# Designing a minibinder for a bacterial isochorismatase-like protein

The target, a bacterial isochorismatase-like domain-containing protein: MLNTLAEKVRPEHCAVLLVDVQNDFCADGGAIHREGRDLSLVQAMIPRLERFLGAARAAGVKCVWIKNVYNTGPNWYLSEVWLEQARRRRKGAYVQYPVCEPGEWNGDFFQIRPRADEAVVTKHRYGAFESTDLDLVLRSQGIRTVIMTGIATNVCVETTARQAFLRDYYVVFTSDCTATFTQVEHDTTLNNIDQFFGQVASAEDVLACWPACGSIPAARLRMAP

The starting binder, 91 residues long: MKKDLSVAQRILIILDKIDAEFRGNFEDDYVDFLGYIRFIVKAVVRASDTSSPDELRKLFISLFSEHFDLDDPKIAELGSQLADLVVKALE

In silico complex, binder last:
């Protein structure tokens, strides 16, 4: 039994999940921006996640990236149920204009991106475990704890956290390396998660549990001339 | 720096100063670089209440050398500049 935050986030058995850090959800001109939603909280979060990512890598913590693919040339993934919801609520997204196309800017990573040695799991629904290899990837690496980061706090991140809990993972949900589009939606998810599905912690609380520099120095600096 | 700041607050202040000074010096490895620097800064901040500025500078350089090749003159100069910035910020 892992009784403390420090035990839960020990580098040998935890993974950072980076959920949906893609242009459609984060960038001006992406799908969320075109829906008229405010990106200020998301864009303010990204620098915090950048620092957290660097520190997790330096501590030897595995980072697993979750990437949506929704619209494809022939439609392989969007059910009539998805399209009914999108027509009613998403102001043209998925129907009049594509979201998270494979190989396109809208589906590409925003500002931070995986290294070659970091797994990328593609999903087609809100929850990252839904019809994906995520559980296999995590269990094959001996992961007992998932550290939740990314977008959107109350949608894909929360759904994924609840799925992880139901699969008997310890869940550490970062309060400040997750973001959604309003503070009230964000705070509501944090309360639900902390009460029923895991443990809310700040990025700093997690970082405080990690040892000084990892045992394998990997960085090769590419400095400007 | 105020002595009533937590270790975490001191680290954040120092990382903000490093970011302002050095982010422009990197093409593509800055995220990973800053990740290693954070742990070095943490060790130096923890030692700062019991160590002299010279001891803190030596500690920084020692830890920096575990991850970065000081035989490269650009890397050695970077390490020296970082050590000076960190020690000065803790005064």

The site on the target has a charged patch (Glu50, Arg51, Arg57, Arg115), a largely nonpolar surface (Ala55, Ala58, Leu207, Trp210) and a C-terminal tail running out to Ala224. The binder meets these with its first two helices, the loop between them, and side chains from around helices 3 and 4.

All structures and outcomes here are computed predictions, plausible but untested by experiment. Each variant edits the incumbent, the best binder so far.

## 1. His67Gln

His67, in the binder's helix 3, packs against the target's Cys213 and Pro217. What effect does His67Gln have on binding?

A very unfavourable one: predicted binding suffers badly, and the starting design stays. The variant has no reliable pose, so its contacts cannot be read. Glutamine can still hydrogen-bond, but may be a poor substitute for a compact, flat ring.

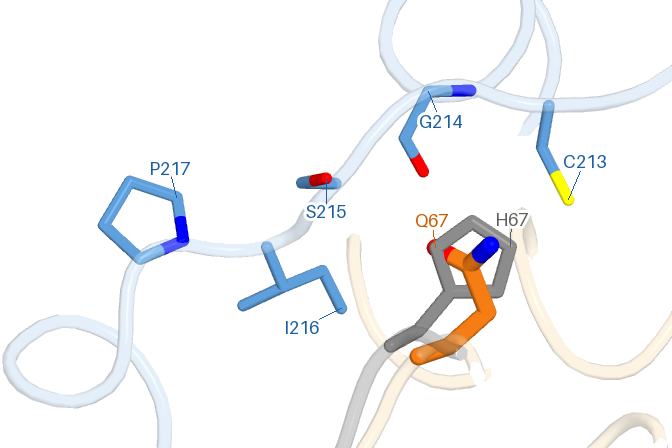
His67Gln beside target residues Cys213 to Pro217, with the old side chain gray, the new one orange and the target blue. The close-ups each come from a single predicted structure, whose polar contacts are dashed; the text goes by what most predictions agree on, which may be fewer bonds.

## 2. His67Tyr

Is complex formation favoured or disfavoured by His67Tyr, which puts a larger ring where histidine meets the target's Cys213 and Pro217?

It is strongly disfavoured in the prediction, and the incumbent holds. Again the binder cannot be placed with confidence. A ring alone seems insufficient; histidine's size or its ring nitrogens may matter.

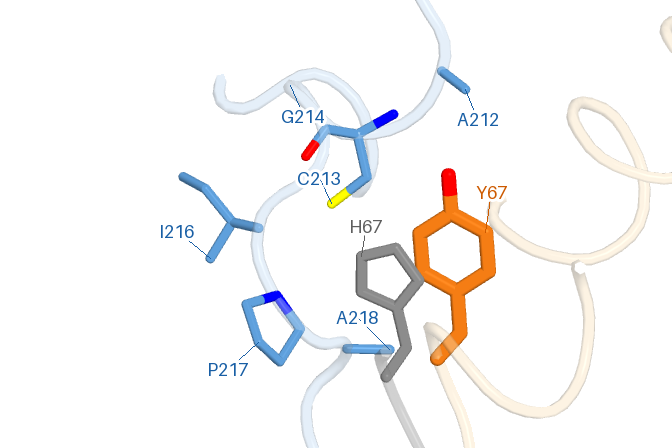
His67Tyr with the target's Cys213, Gly214, Ile216 and Pro217.

## 3. Leu12Glu

Leu12, in the binder's helix 1, only grazes the target's Arg51. Would you expect Leu12Glu to loosen the binder's hold?

No, the predicted hold tightens greatly, and this variant becomes the incumbent. Glu12 forms a salt bridge with Arg51, joining the binder's Asp16 and Asp19, and the binder's Leu15 now packs against the same arginine. The gain probably comes from replacing an underused hydrophobic side chain with a complementary charge.

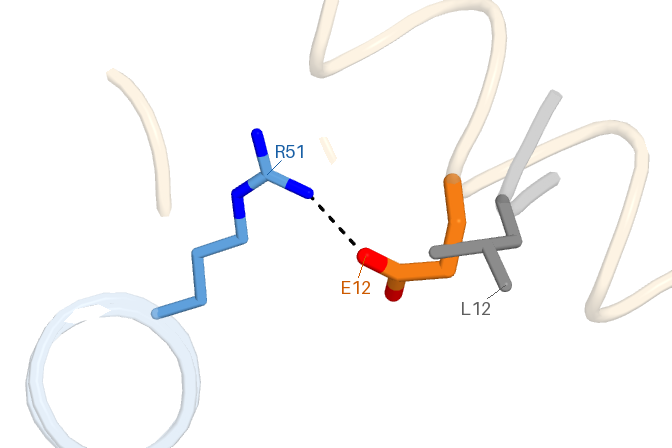
Leu12Glu and the target's Arg51.

## 4. Lys42Arg

Lys42, in the binder's helix 2, brushes the target's Leu207 and Ala208. Suppose someone swapped in Lys42Arg. Would that be an upgrade?

Yes, a predicted upgrade, and it is carried forward alongside Glu12. Arg42 hydrogen-bonds to the target backbone at Leu207 and Trp210, while the binder's Phe26 picks up packing on the target's Met223. Arginine's broad guanidinium group likely spans backbone carbonyls better than lysine's single amine.

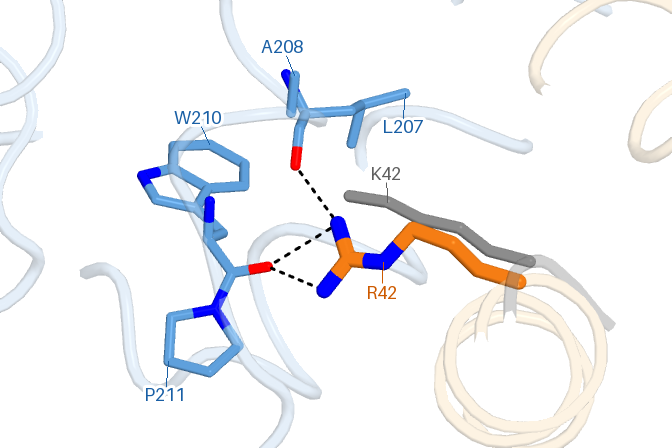
Lys42Arg with the target's Leu207, Ala208, Trp210 and Pro211.

## 5. Leu34Tyr

Leu34, in the binder's helix 2, makes only glancing contact with the target's Arg51. How would you characterise the effect of Leu34Tyr?

Predicted binding suffers heavily, so Leu34 stays. Tyrosine engages Arg51 no better, and the binder's Leu15 loses its packing there, although its Arg42 gains a hydrogen bond to the backbone of the target's Pro211. The bulky ring may disturb how the binder's helices sit together.

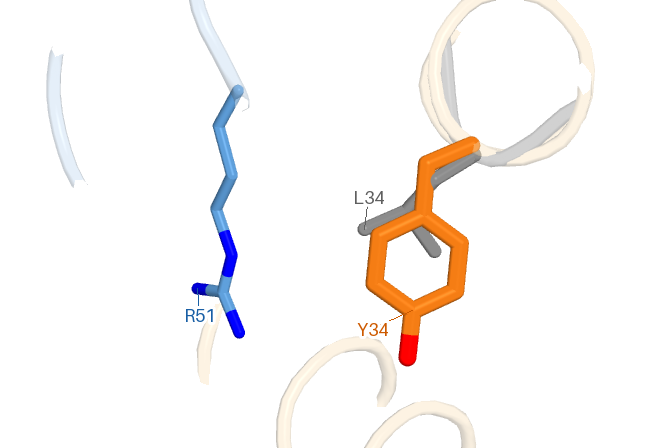
Leu34Tyr and the target's Arg51.

## 6. Leu15Gln

Leu15, in the binder's helix 1, lies against the target's Arg51. Does Leu15Gln favour or disfavour the complex?

It is predicted to disfavour it, and the edit is dropped. Gln15 still packs on Arg51 and the binder's Phe39 reaches the target's Ala59, but the binder's Phe26 and Tyr36 lose the target's Met223 and Ile216, respectively. A nonpolar side chain may better support both the arginine's hydrocarbon stem and the binder's own packing.

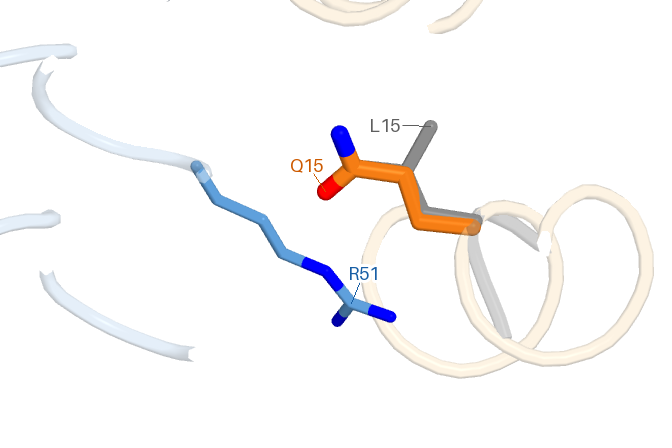
Leu15Gln and the target's Arg51.

## 7. Ser6His

Ser6, in a loop near the binder's N-terminus, has no lasting contact with the target. Should Ser6His loosen the hold?

Yes, the modelled hold loosens, and serine is kept. His6 finds no stable partner either, so the contacts do not explain the loss. Serine often caps the start of a helix, which may be its job here.

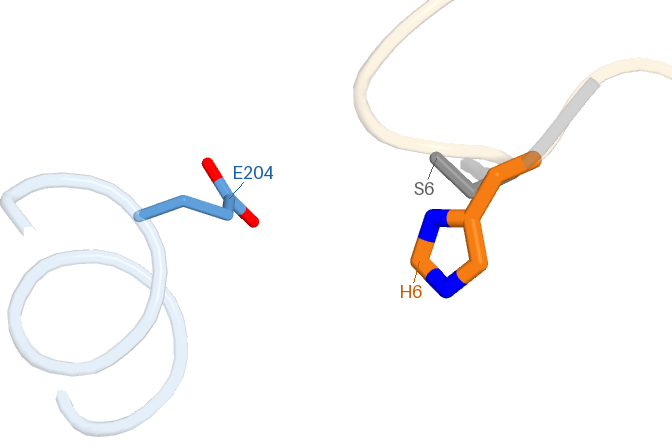
Ser6His and the target's Glu204.

## 8. His67Leu

In the incumbent, the binder's His67 packs along the target's Cys213, Gly214 and Ser215, hydrogen-bonds to the Gly214 backbone, and pairs its own backbone with Ile216. Would His67Leu be an upgrade?

No, it is a large predicted downgrade and is discarded. Leu67 packs on Cys213 and Ile216, but the Gly214 bond disappears and the backbone pairing shifts to the target's Ala219. The binder's Asp19 also loses its salt bridge, and its Arg42 its hydrogen bonds. Taken with glutamine and tyrosine, this suggests that the tail needs histidine's particular combination of shape and polarity.

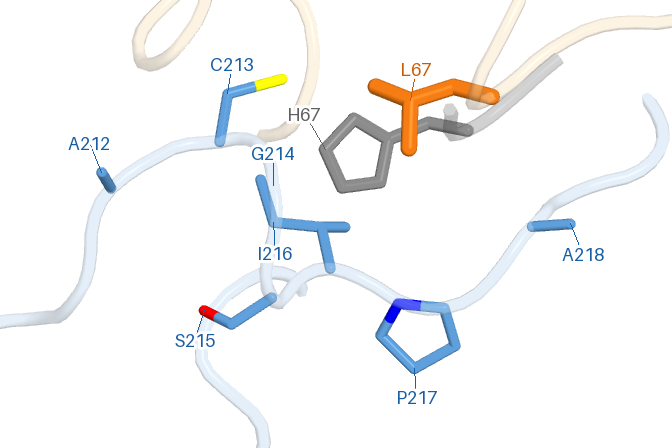
His67Leu along the target's tail from Ala212 to Ala218.

## 9. Asp19Pro

Asp19, in the binder's helix 1, forms a salt bridge with the target's Arg51. What does Asp19Pro do to binding?

It is expected to harm binding severely, so Asp19 remains. Pro19 makes no steady target contact, and the binder's Glu12 ends up near the like-charged Glu204 of the target. New contacts from the binder's Lys74 and Ile75 to the end of the target's tail do not compensate. Proline removes the charge and probably distorts the helix too.

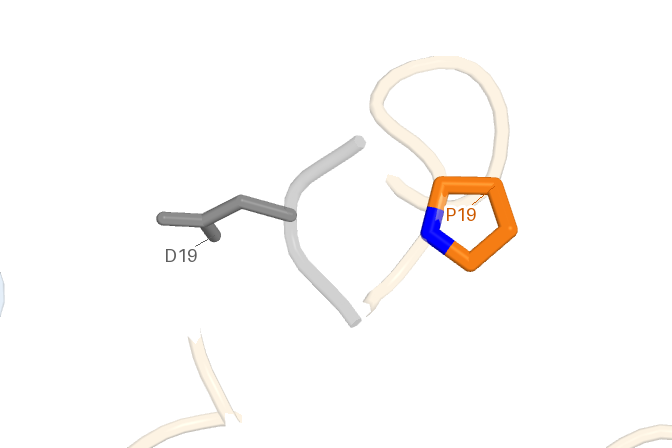
Asp19Pro, with the old binder laid onto the new pose and no target residue near enough to draw.

## 10. Phe68Glu

Phe68, in the loop after the binder's helix 3, packs against the target's Ile216 and Leu221. Is complex formation helped or hindered by Phe68Glu?

It is greatly hindered in the model, and the incumbent stands. Glu68 keeps Leu221 but loses Ile216. Among other shifts, the binder's Asp28 and Asp32 lose salt bridges to the target's Arg222 and Arg57, respectively. A carboxylate is likely a poor replacement for a broad ring between hydrophobic side chains.

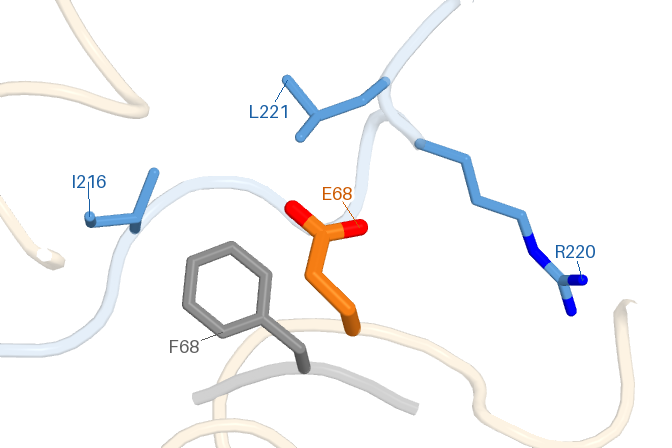
Phe68Glu with the target's Ile216, Arg220 and Leu221.

## 11. Phe68Met

Would you expect Phe68Met, which offers the target's Ile216 and Leu221 a flexible nonpolar chain in place of the ring, to loosen the hold?

Yes, the predicted hold loosens sharply, and Phe68 is retained. Like glutamate, methionine touches Leu221 and misses Ile216. Hydrophobicity alone seems insufficient, and spanning both residues probably takes the ring's breadth and rigidity.

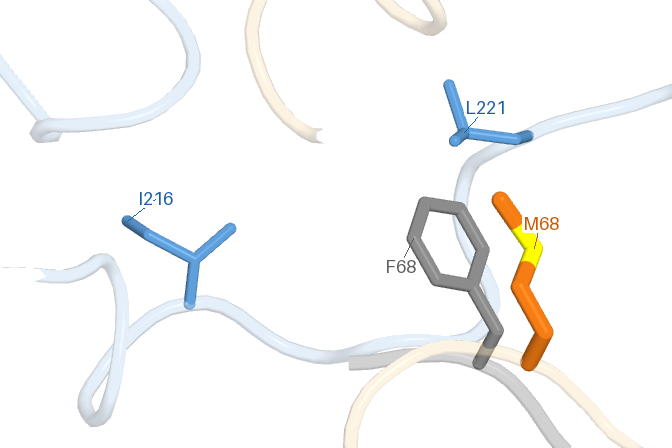
Phe68Met with the target's Ile216 and Leu221.

## 12. Arg38Phe

Arg38, in the binder's helix 2, rests on the target's Leu207. Suppose Arg38Phe were swapped in. Would binding be upgraded?

No, the prediction is more of a wash, and the incumbent keeps its place. Phe38 also packs on Leu207, suggesting that either side chain can supply the nonpolar surface. The binder's Phe39 gains the target's Ala59, while its Glu12 and Asp19 lose their salt bridges to the target's Arg51. The contacts do not show why those losses cost so little here.

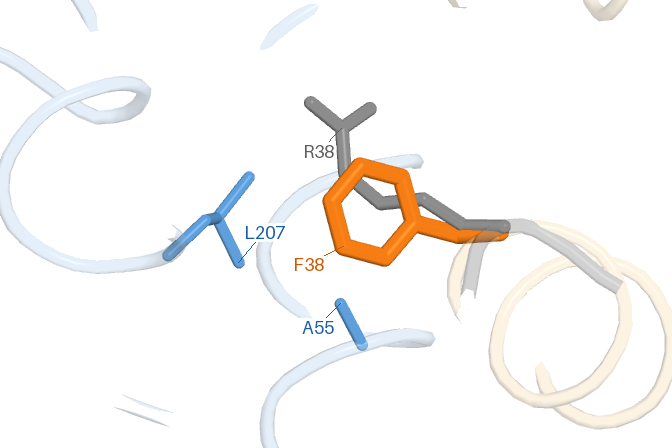
Arg38Phe with the target's Ala55 and Leu207.

## 13. Phe39Tyr

Phe39, in the binder's helix 2, sits against the target's Ala55, Ala58 and Trp210. How would you describe the effect of Phe39Tyr?

It is neutral: computed binding is essentially unaltered, and the edit is not adopted. Tyr39 keeps that packing, hydrogen-bonds to the Ala55 backbone, and extends to the target's Pro211, Ala212 and Cys213. The cost of taking its hydroxyl out of water may cancel the added contacts.

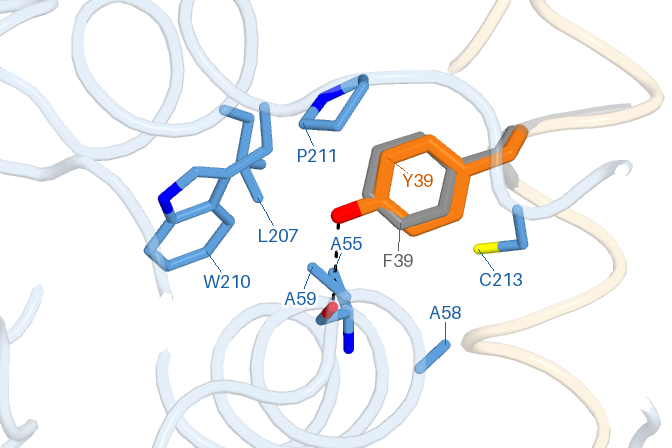
Phe39Tyr with the target's Ala55, Ala58, Leu207 and Trp210.

## 14. Asp16Leu

Asp16, in the binder's helix 1, pairs its charge with the target's Arg51. Is the complex favoured or disfavoured by Asp16Leu?

It is heavily disfavoured in the prediction, so Asp16 stays. Leu16 hardly reaches Arg51, and the binder's Leu15 packing and Asp19 salt bridge to that arginine vanish too. Asp16 may hold Arg51 in position for its neighbours.

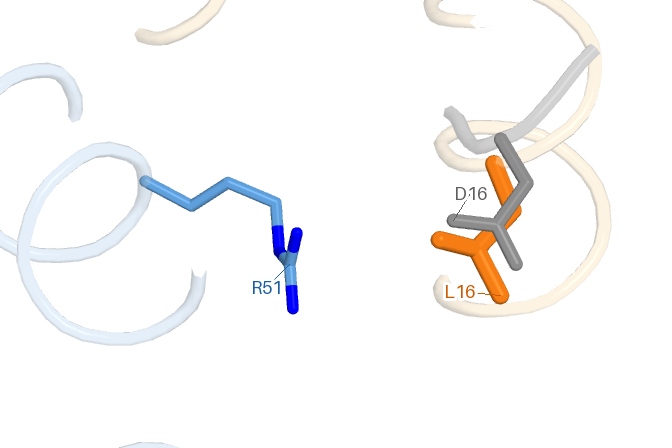
Asp16Leu and the target's Arg51.

## 15. Asp29Glu

Asp29, in the loop before the binder's helix 2, packs against the target's Arg220. Would Asp29Glu loosen the hold?

Yes, it is predicted to loosen, and the incumbent is unchanged. Glu29 has the same charge but only skims Arg220. The shorter aspartate presumably fits this loop better.

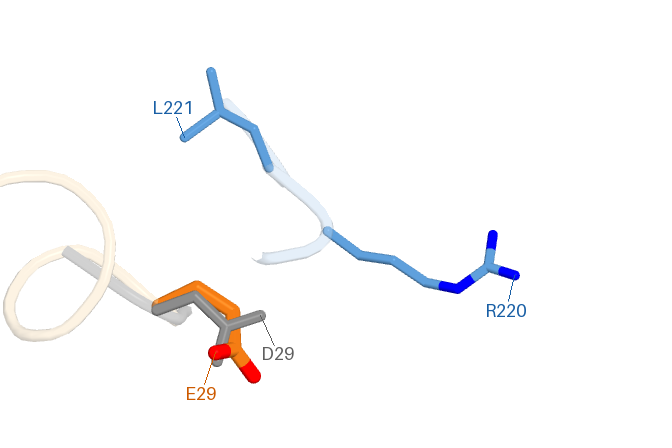
Asp29Glu with the target's Arg220 and Leu221.

## 16. Leu15Asp

The binder's Leu15 packs on the target's Arg51, amid the acidic side chains of helix 1. Would Leu15Asp be an upgrade?

No, it is a steep predicted downgrade, and leucine remains. Asp15 touches Arg51 without forming a salt bridge, and the binder's Glu12 and Asp19 lose theirs. Among other rearrangements, Asp19 comes close to the target's like-charged Glu50. As with glutamine, losing the nonpolar side chain seems costly, and crowding acids together probably makes it worse.

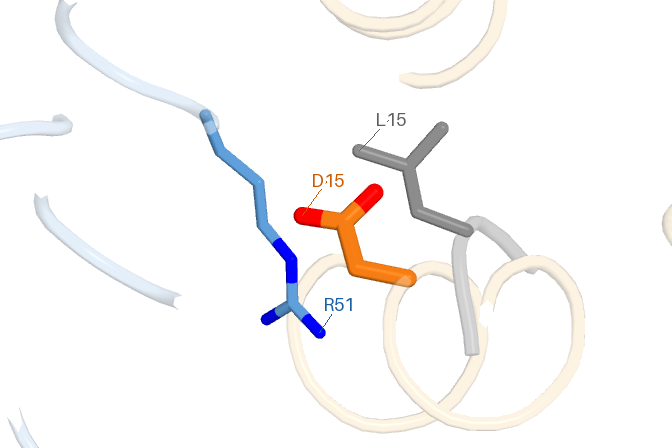
Leu15Asp and the target's Arg51.

## What this target wants

The best design is variant 4, carrying Leu12Glu + Lys42Arg: MKKDLSVAQRIEIILDKIDAEFRGNFEDDYVDFLGYIRFIVRAVVRASDTSSPDELRKLFISLFSEHFDLDDPKIAELGSQLADLVVKALE

It is predicted to bind far better than the starting design, with a confidently modelled interface.

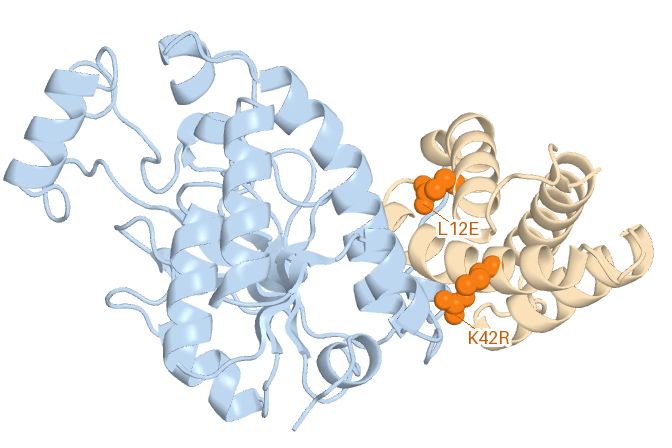
The final complex, with the target pale blue, the binder pale orange and the changed side chains, Glu12 and Arg42, as orange spheres.

Around the target's Arg51, the predictions favour acids at binder positions 12, 16 and 19, with a nonpolar leucine at 15. Near the target's Leu207 and Trp210, they favour arginine at binder position 42 to bond with the backbone, an aromatic ring at 39, and either arginine or phenylalanine at 38.

The target's tail appears especially selective. It prefers the binder's histidine at 67 along Cys213 to Ile216, phenylalanine at 68 across Ile216 and Leu221, and the short aspartate at 29 beside Arg220. The binder's Arg23, Asp28 and Asp32 add salt bridges, and its Phe26, Phe33, Tyr36, Ile75 and Leu78 pack against the tail, though none of these was edited.

The predictions argue against proline at binder position 19, polar residues at 15, leucine at 16, tyrosine at 34 and histidine at 6. They also caution against replacing His67, Phe68 or Asp29, where even chemically similar substitutes weaken modelled binding.